Target, a PglD N-terminal domain-containing protein from the Terrabacteria group: MVKKIVLIGAGGFGREVAHMIESINKREKKYELLGFLDDGKQFNHKTFINGYPWLGDRNWILNHKDDVVCTCTVGEASIKAEIQRTLTQQGVQFETIIAPSVGISGCAQIGNGCVLYWNVGISVNCTIGDGVLLNDGVVLGHDVVLGEFTTIMPGTRISGECTIGKEVNIGGAAFIVPGKKVGDGARIAAGSIVFTNVKAGTTVLGNPAKRMQELE

Starting design, a 72-residue minibinder: GPLSPEETQRILDHFQREVAAAGADDPPKFTPEFLRAFSGADLRAFVAAYLALNPGIDPEIRELLERAARSR

A model of the two together, with the target as the first chain:
Amino acid sequence: MVKKIVLIGAGGFGREVAHMIESINKREKKYELLGFLDDGKQFNHKTFINGYPWLGDRNWILNHKDDVVCTCTVGEASIKAEIQRTLTQQGVQFETIIAPSVGISGCAQIGNGCVLYWNVGISVNCTIGDGVLLNDGVVLGHDVVLGEFTTIMPGTRISGECTIGKEVNIGGAAFIVPGKKVGDGARIAAGSIVFTNVKAGTTVLGNPAKRMQELE
Amino acid sequence: GPLSPEETQRILDHFQREVAAAGADDPPKFTPEFLRAFSGADLRAFVAAYLALNPGIDPEIRELLERAARSR
Repeated sequence: MVKKIVLIGAGGFGREVAHMIESINKREKKYELLGFLDDGKQFNHKTFINGYPWLGDRNWILNHKDDVVCTCTVGEASIKAEIQRTLTQQGVQFETIIAPSVGISGCAQIGNGCVLYWNVGISVNCTIGDGVLLNDGVVLGHDVVLGEFTTIMPGTRISGECTIGKEVNIGGAAFIVPGKKVGDGARIAAGSIVFTNVKAGTTVLGNPAKRMQELE
Repeated sequence: GPLSPEETQRILDHFQREVAAAGADDPPKFTPEFLRAFSGADLRAFVAAYLALNPGIDPEIRELLERAARSR
């Protein structure tokens, strides 16, 4: 059965996920992508994004939730979390979208509203929360826990037995050594190699990564 | 081939110095368990990433890391 789906967020991630859906459908028709929802004031009913219509703001789905699922593709974690949590409480179903080349090992648990990009690898016994985005080539070792609405950019590798909190942002090509805890809301800069636990809400950068002084 | 205990300790001492010099909060004590905690695939990926970001690393440490990755 083909699922009707809309994407909340017409930015770069949204356009990438629309293409991912086309790639999924070329292998086996699974989705009917109806279009985009976006709160931006620049949109109107004449707007098309890569050939798909803008259908309305985020609230459009409330009138269609009985037969349309959605995925939020907004990049900012706090905004994504607000959208998905609020709409879920109102009965909206969030779909996890998985690119064709993703490898998922046994006993993995994956939440709702996630996006797994091409060549993502997930080892055994991982637990992935709602609304997680794993970009191209991200690899999770065994027993990794990712909190909800965490975003991990291309090529990052998280070694086994790491626990990553909620709404964490990890830049591309980072590496976390085994057994580390990264607190809620932390930010790991691109290219960092993380040898230590990372406190909630802090930013780390470098090889070895260390806490950055916040700059305004 | 597998690293001797002395060769393993040289790698661990290297990481101990680097993490201390970087000023990371609450640095771990690096023991042989650090290397054993990696799966083989994770260790190979770690060594590749680490060496790419440290092109000026001591050649002896580079060789030991490459050997550790190959032996797994």

The site lay on the target's loops, where F175, V177, P178, I193, F195 and P208 formed a hydrophobic surface bordered by polar and charged residues. The binder met it with three helices and their connecting loops, and its D42 formed a salt bridge with target R157. All structures and binding outcomes here were computed by structure prediction, not measured. Each design was compared with the parent, the best design up to that point.

## Design 1: A37->N, A45->N

Binder A37, in helix 2, rested on target P178, and A45, in helix 3, on R157. With both changed to asparagine, computed binding went down sharply. The asparagines touched the same partners, so contacts did not explain the drop. Asparagine suits helices less well than alanine, which may have mattered at either position.

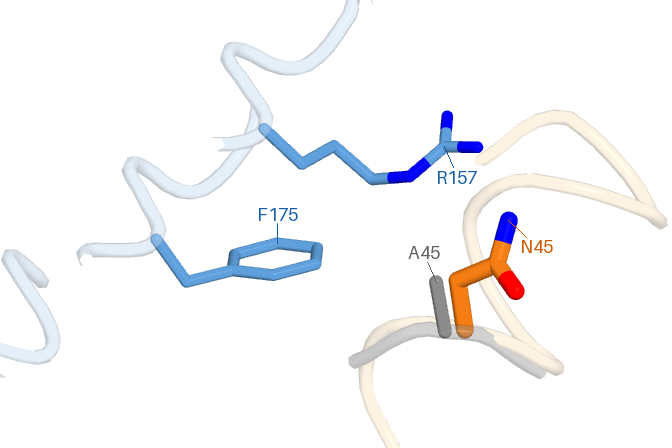
A45->N beside target R157 and F175, with the old side chain gray, the new one orange and target residues blue. The close-ups each come from a single predicted structure, whose polar contacts are dashed; the text counts only contacts that most of the models share.

## Design 2: P28->D

Binder loop residue P28 only grazed target K180, F195 and T196. The aspartate variant ranked far worse and could not be placed reliably on the target. Proline may have been holding the loop in shape.

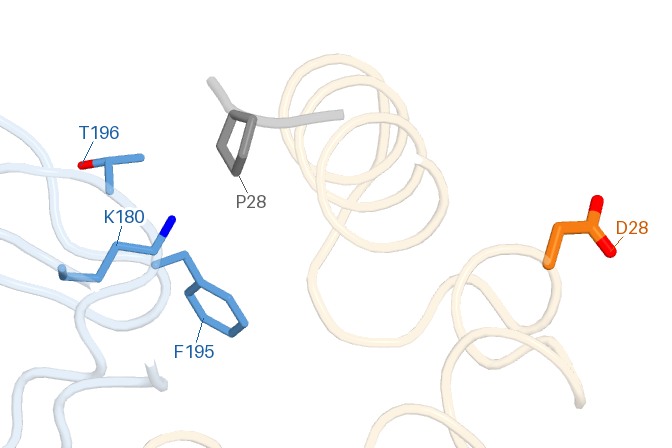
P28->D overlaid on the parent's pose, with target K180, F195 and T196.

## Design 3: F46->R

F46, in the binder's helix 3, lay against target F175, V177, I193 and F195. Arginine here was predicted to weaken binding severely, and the binding mode became uncertain. The substitution probably cost a central ring while forcing a charge into a nonpolar patch.

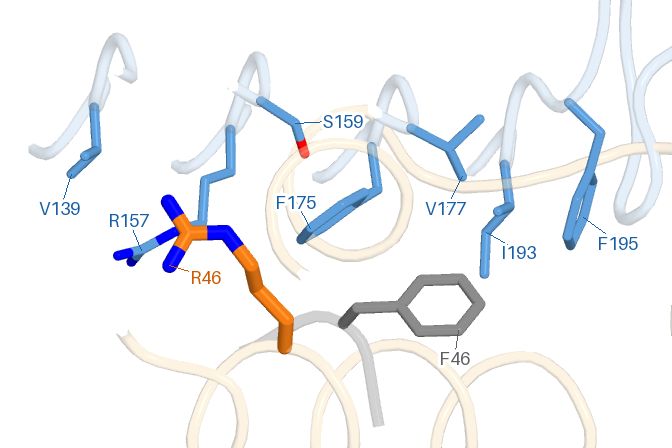
F46->R overlaid on the parent's pose, with target residues including F175, V177, I193 and F195.

## Design 4: A24->N

Binder A24 sat in a loop, just brushing target T196, A209 and K210. With asparagine, the design ranked about level with the parent, which was retained. N24 leaned on T196 and hydrogen-bonded to the backbone of A209 and R211, while binder E18 lost its packing on P208. Gain and loss may have cancelled.

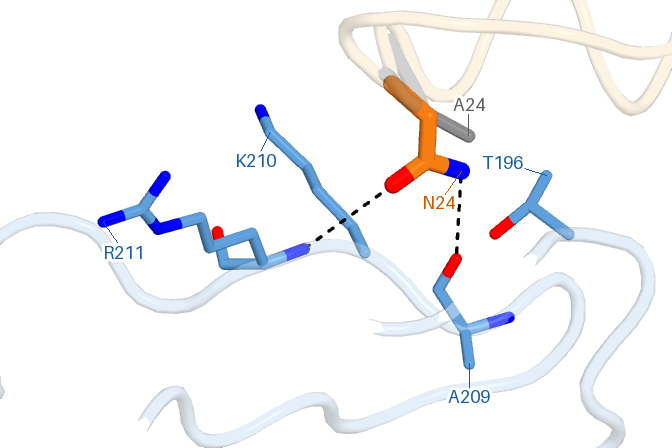
A24->N with target T196, A209, K210 and R211.

## Design 5: F15->V, P28->Y

Binder F15, in helix 1, packed against target F195, while P28 lightly touched K180, F195 and T196. The double substitution gave a poorer predicted binder. V15 still reached F195, and Y28 only skimmed K180. Either the smaller side chain at 15 or the missing proline could have been responsible.

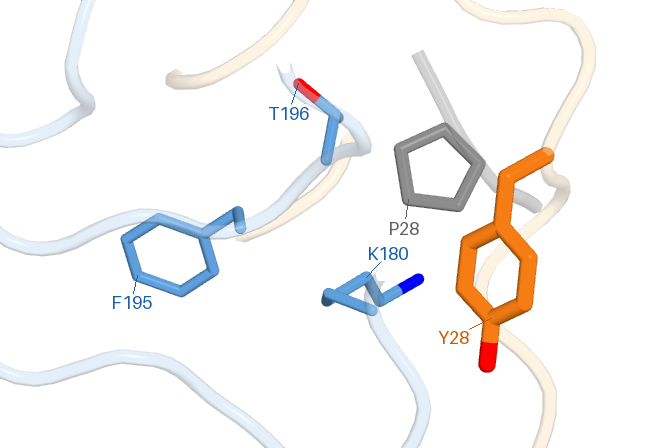
P28->Y with target K180, F195 and T196.

## Design 6: V19->F

V19, also in the binder's helix 1, contacted target F195 and P208. Phenylalanine left computed binding essentially unchanged and was not kept. The ring additionally reached T196. Elsewhere, the backbone of binder A22 hydrogen-bonded to K210, and D42 engaged S159 and the G160 backbone, while E18 came off P208. There was apparently room for a ring, but no net benefit.

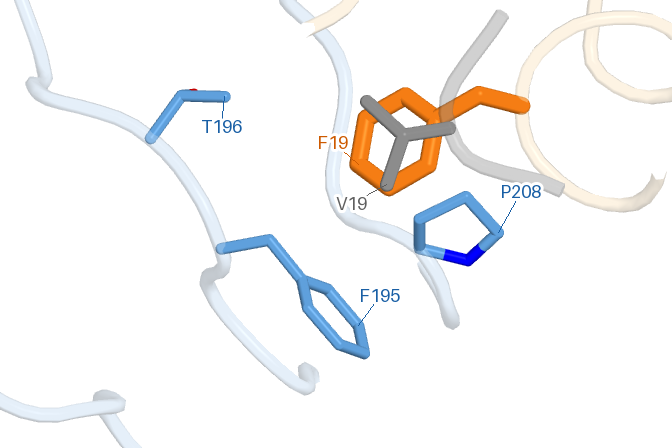
V19->F with target F195, T196 and P208.

## Design 7: F38->W, A41->M, A49->L, L53->T

Binder loop residue F38 covered target F175, V177 and P178. In helix 3, A41 lay at the edge of R157, A49 grazed I193, and L53 packed against I193 and N207. The variant scored far below the parent, with no dependable placement. Crowding by the larger residues and lost packing at 53 were both plausible, but could not be separated.

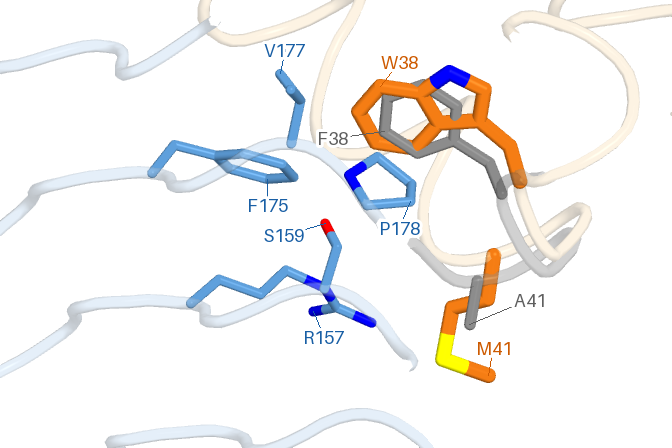
F38->W and A41->M with target R157, S159, F175, V177 and P178.

## Design 8: A22->I

Binder A22, in helix 1, rested on target P208. Isoleucine was predicted to strengthen binding, and this design became the parent. I22 packed against K210, suggesting that the larger hydrophobic side chain could reach the nonpolar stem of that lysine.

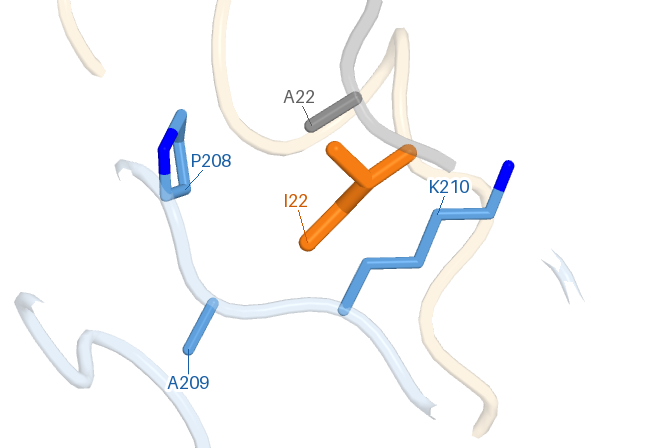
A22->I with target P208, A209 and K210.

## Design 9: A24->N, A37->R, A49->K, E63->D

In the binder, A24 lightly touched target T196, A37 rested on P178, and A49 grazed I193. E63, in helix 4, had no stable target contact. Computed binding went up, and all four substitutions were carried forward.

N24 hydrogen-bonded to T196 and to the backbone of A209 and R211, and packed on K210. R37 kept the P178 contact and added a salt bridge with E161. K49 lay along F175 and I193 and hydrogen-bonded to the A173 backbone. D63 stayed off the target, and E18 lost its packing on P208.

Arginine and lysine probably suited this border because their stems can cover nonpolar surface while their tips reach polar partners. No single substitution could be credited, though, and A24->N alone had been neutral in the earlier parent.

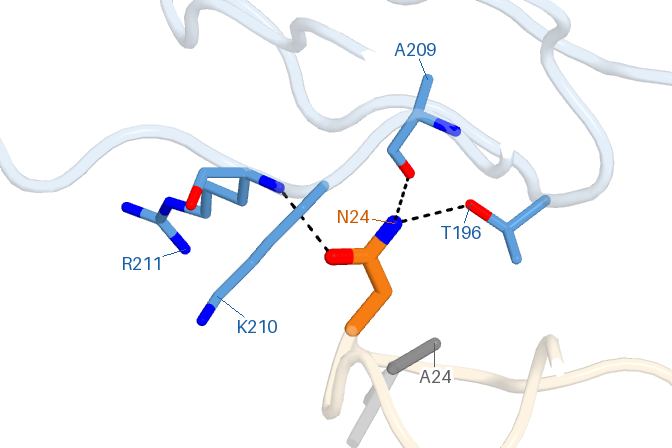
A24->N with target T196, A209, K210 and R211.

## Design 10: E33->D

Binder E33, in helix 2, made no consistent contact with the target. The aspartate variant ranked about the same, so the parent stood. D33 also stayed clear of the target, as might be expected when shortening an acid outside the interface.

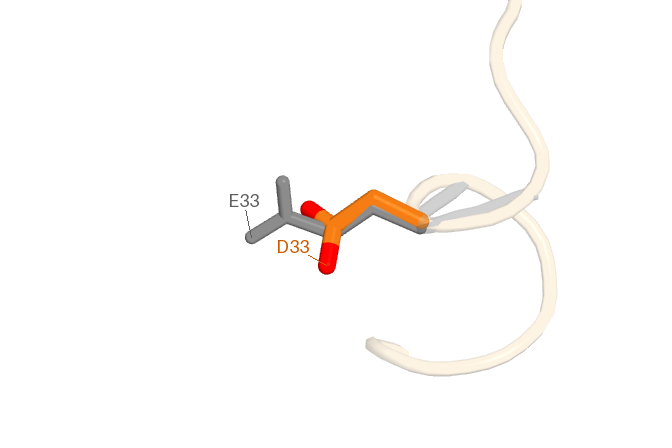
E33->D, with no target residue near enough to draw.

## Design 11: V19->M, K49->Y

Binder V19 packed on target F195 and P208, while K49 spanned F175 and I193 to bond with the A173 backbone. The pair made a much poorer predicted binder, and the pose shifted. M19 had no stable contact, Y49 lay on P208, and N24 lost its links to T196, K210 and R211. Tyrosine may have fitted the lysine's space badly, although the methionine could also have contributed.

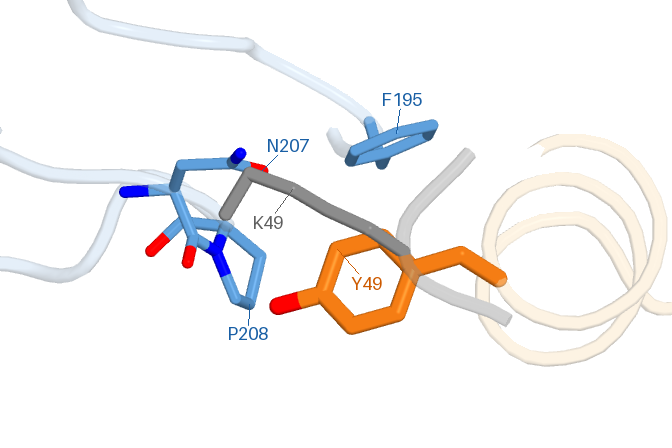
K49->Y with target F195, N207 and P208, the parent overlaid on the variant's pose.

## Design 12: P27->K, K29->E

Neither P27 nor K29, in the binder loop following helix 1, touched the target consistently. The variant scored above the parent and replaced it. The new side chains made no stable contact either, but neighboring D26 now packed against target T196 and N197 and hydrogen-bonded to the N197 backbone. The effect was probably indirect, through a change in how the loop sat.

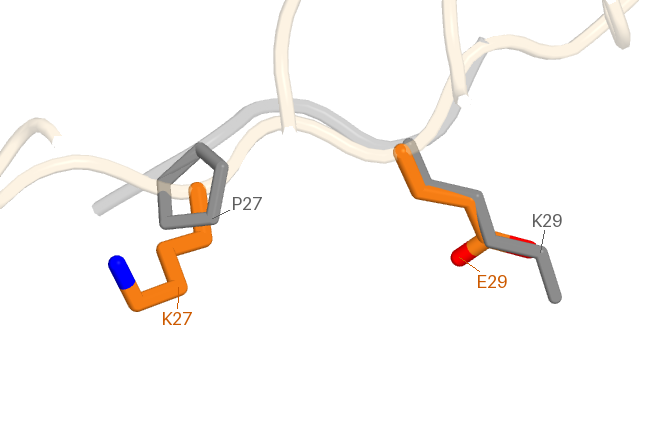
P27->K and K29->E, with no target residue near enough to draw.

## Design 13: E18->I, F46->A

Binder E18, in helix 1, only brushed target P208, whereas F46 contacted F175, V177, I193 and F195. Computed binding went down steeply, and no reliable pose emerged. Given the result with arginine at 46, loss of the ring was the likelier cause, though I18 was not tested alone.

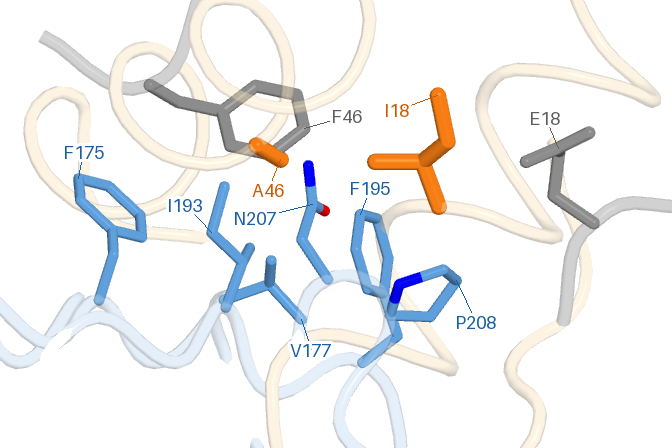
F46->A and E18->I overlaid on the parent's pose, with target F175, V177, I193, F195, N207 and P208.

## Design 14: N54->Q

Binder N54, in the loop after helix 3, made glancing contact with target N207. Glutamine made no appreciable difference to predicted binding and was not adopted. Q54 touched N207 just as lightly, so the longer amide apparently found nothing new.

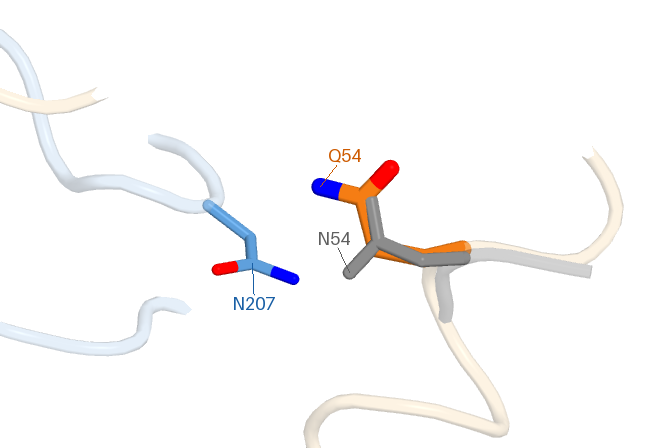
N54->Q with target N207.

## Design 15: F34->L, F38->L

Binder F34, in helix 2, packed against target V177 and F195, and F38 against F175, V177 and P178. The double leucine variant ranked far worse, and its placement was uncertain. Both positions had stayed hydrophobic, so the size or flat shape of at least one ring probably mattered.

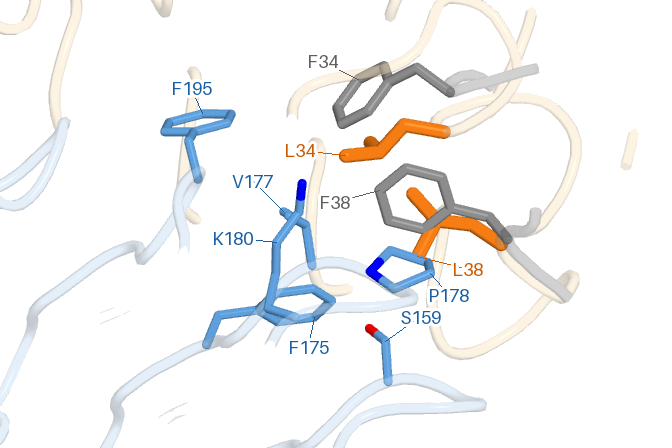
F38->L and F34->L with target residues including F175, V177, P178 and F195.

## Design 16: F30->Y, A41->K, A45->H, F46->A

Binder loop residue F30 packed on target F195. A41 grazed R157, A45 rested against it, and F46 covered F175, V177, I193 and F195. These substitutions were predicted to weaken binding greatly, leaving no well-defined pose. Removing F46 was again the main suspect, but lysine and histidine near R157, or the added hydroxyl at 30, could have contributed.

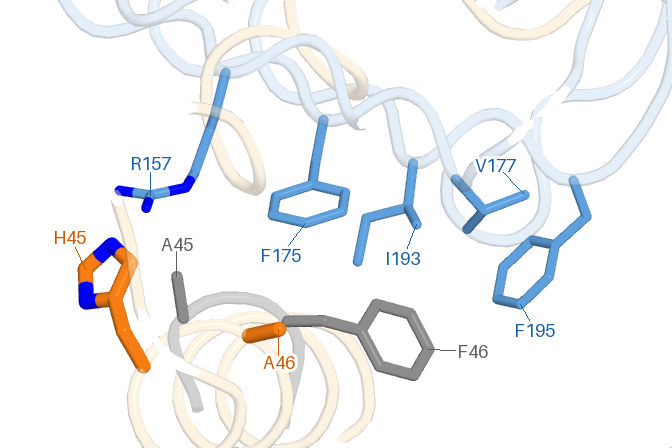
F46->A and A45->H overlaid on the parent's pose, with target R157, F175, V177, I193 and F195.

## The best design

Design 12 was the best overall. It ranked far better than the start and had a confidently predicted interface, in which binder D25 also formed a salt bridge with target R211. It carried A22->I, A24->N, P27->K, K29->E, A37->R, A49->K and E63->D.

Final sequence: GPLSPEETQRILDHFQREVAAIGNDDKPEFTPEFLRRFSGADLRAFVAKYLALNPGIDPEIRDLLERAARSR

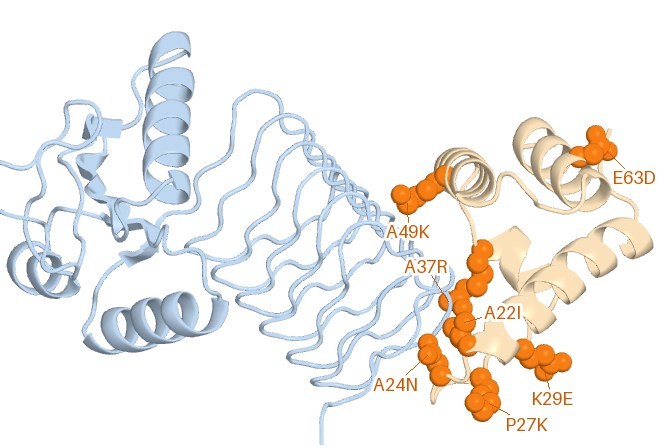
The final complex, with the target pale blue, the binder pale orange and side chains that differ from the start as orange spheres.

## What the target wants

The predictions favored an aromatic center over target F175, V177, P178, I193 and F195, supplied by binder F34, F38 and F46. F15, V19, F30, Y50 and L53 extended that packing. The evidence was strongest for F46, since every design that replaced it ranked far worse.

Around this center, they favored a larger hydrophobe at binder 22, against target P208 and K210, and long basic side chains at 37 and 49, reaching E161 and the A173 backbone. The latter pair was tested only within a group. Binder D42 supplied an acid for R157, while N24, D25 and D26 provided polar partners for target T196, N197, A209 and R211.

The predictions argued against charge or a small residue at binder 46, and against aspartate in place of P28. Less certainly, because these changes came in combinations, they disfavored resizing the other central rings, replacing A45 beside target R157, and putting tyrosine at 49.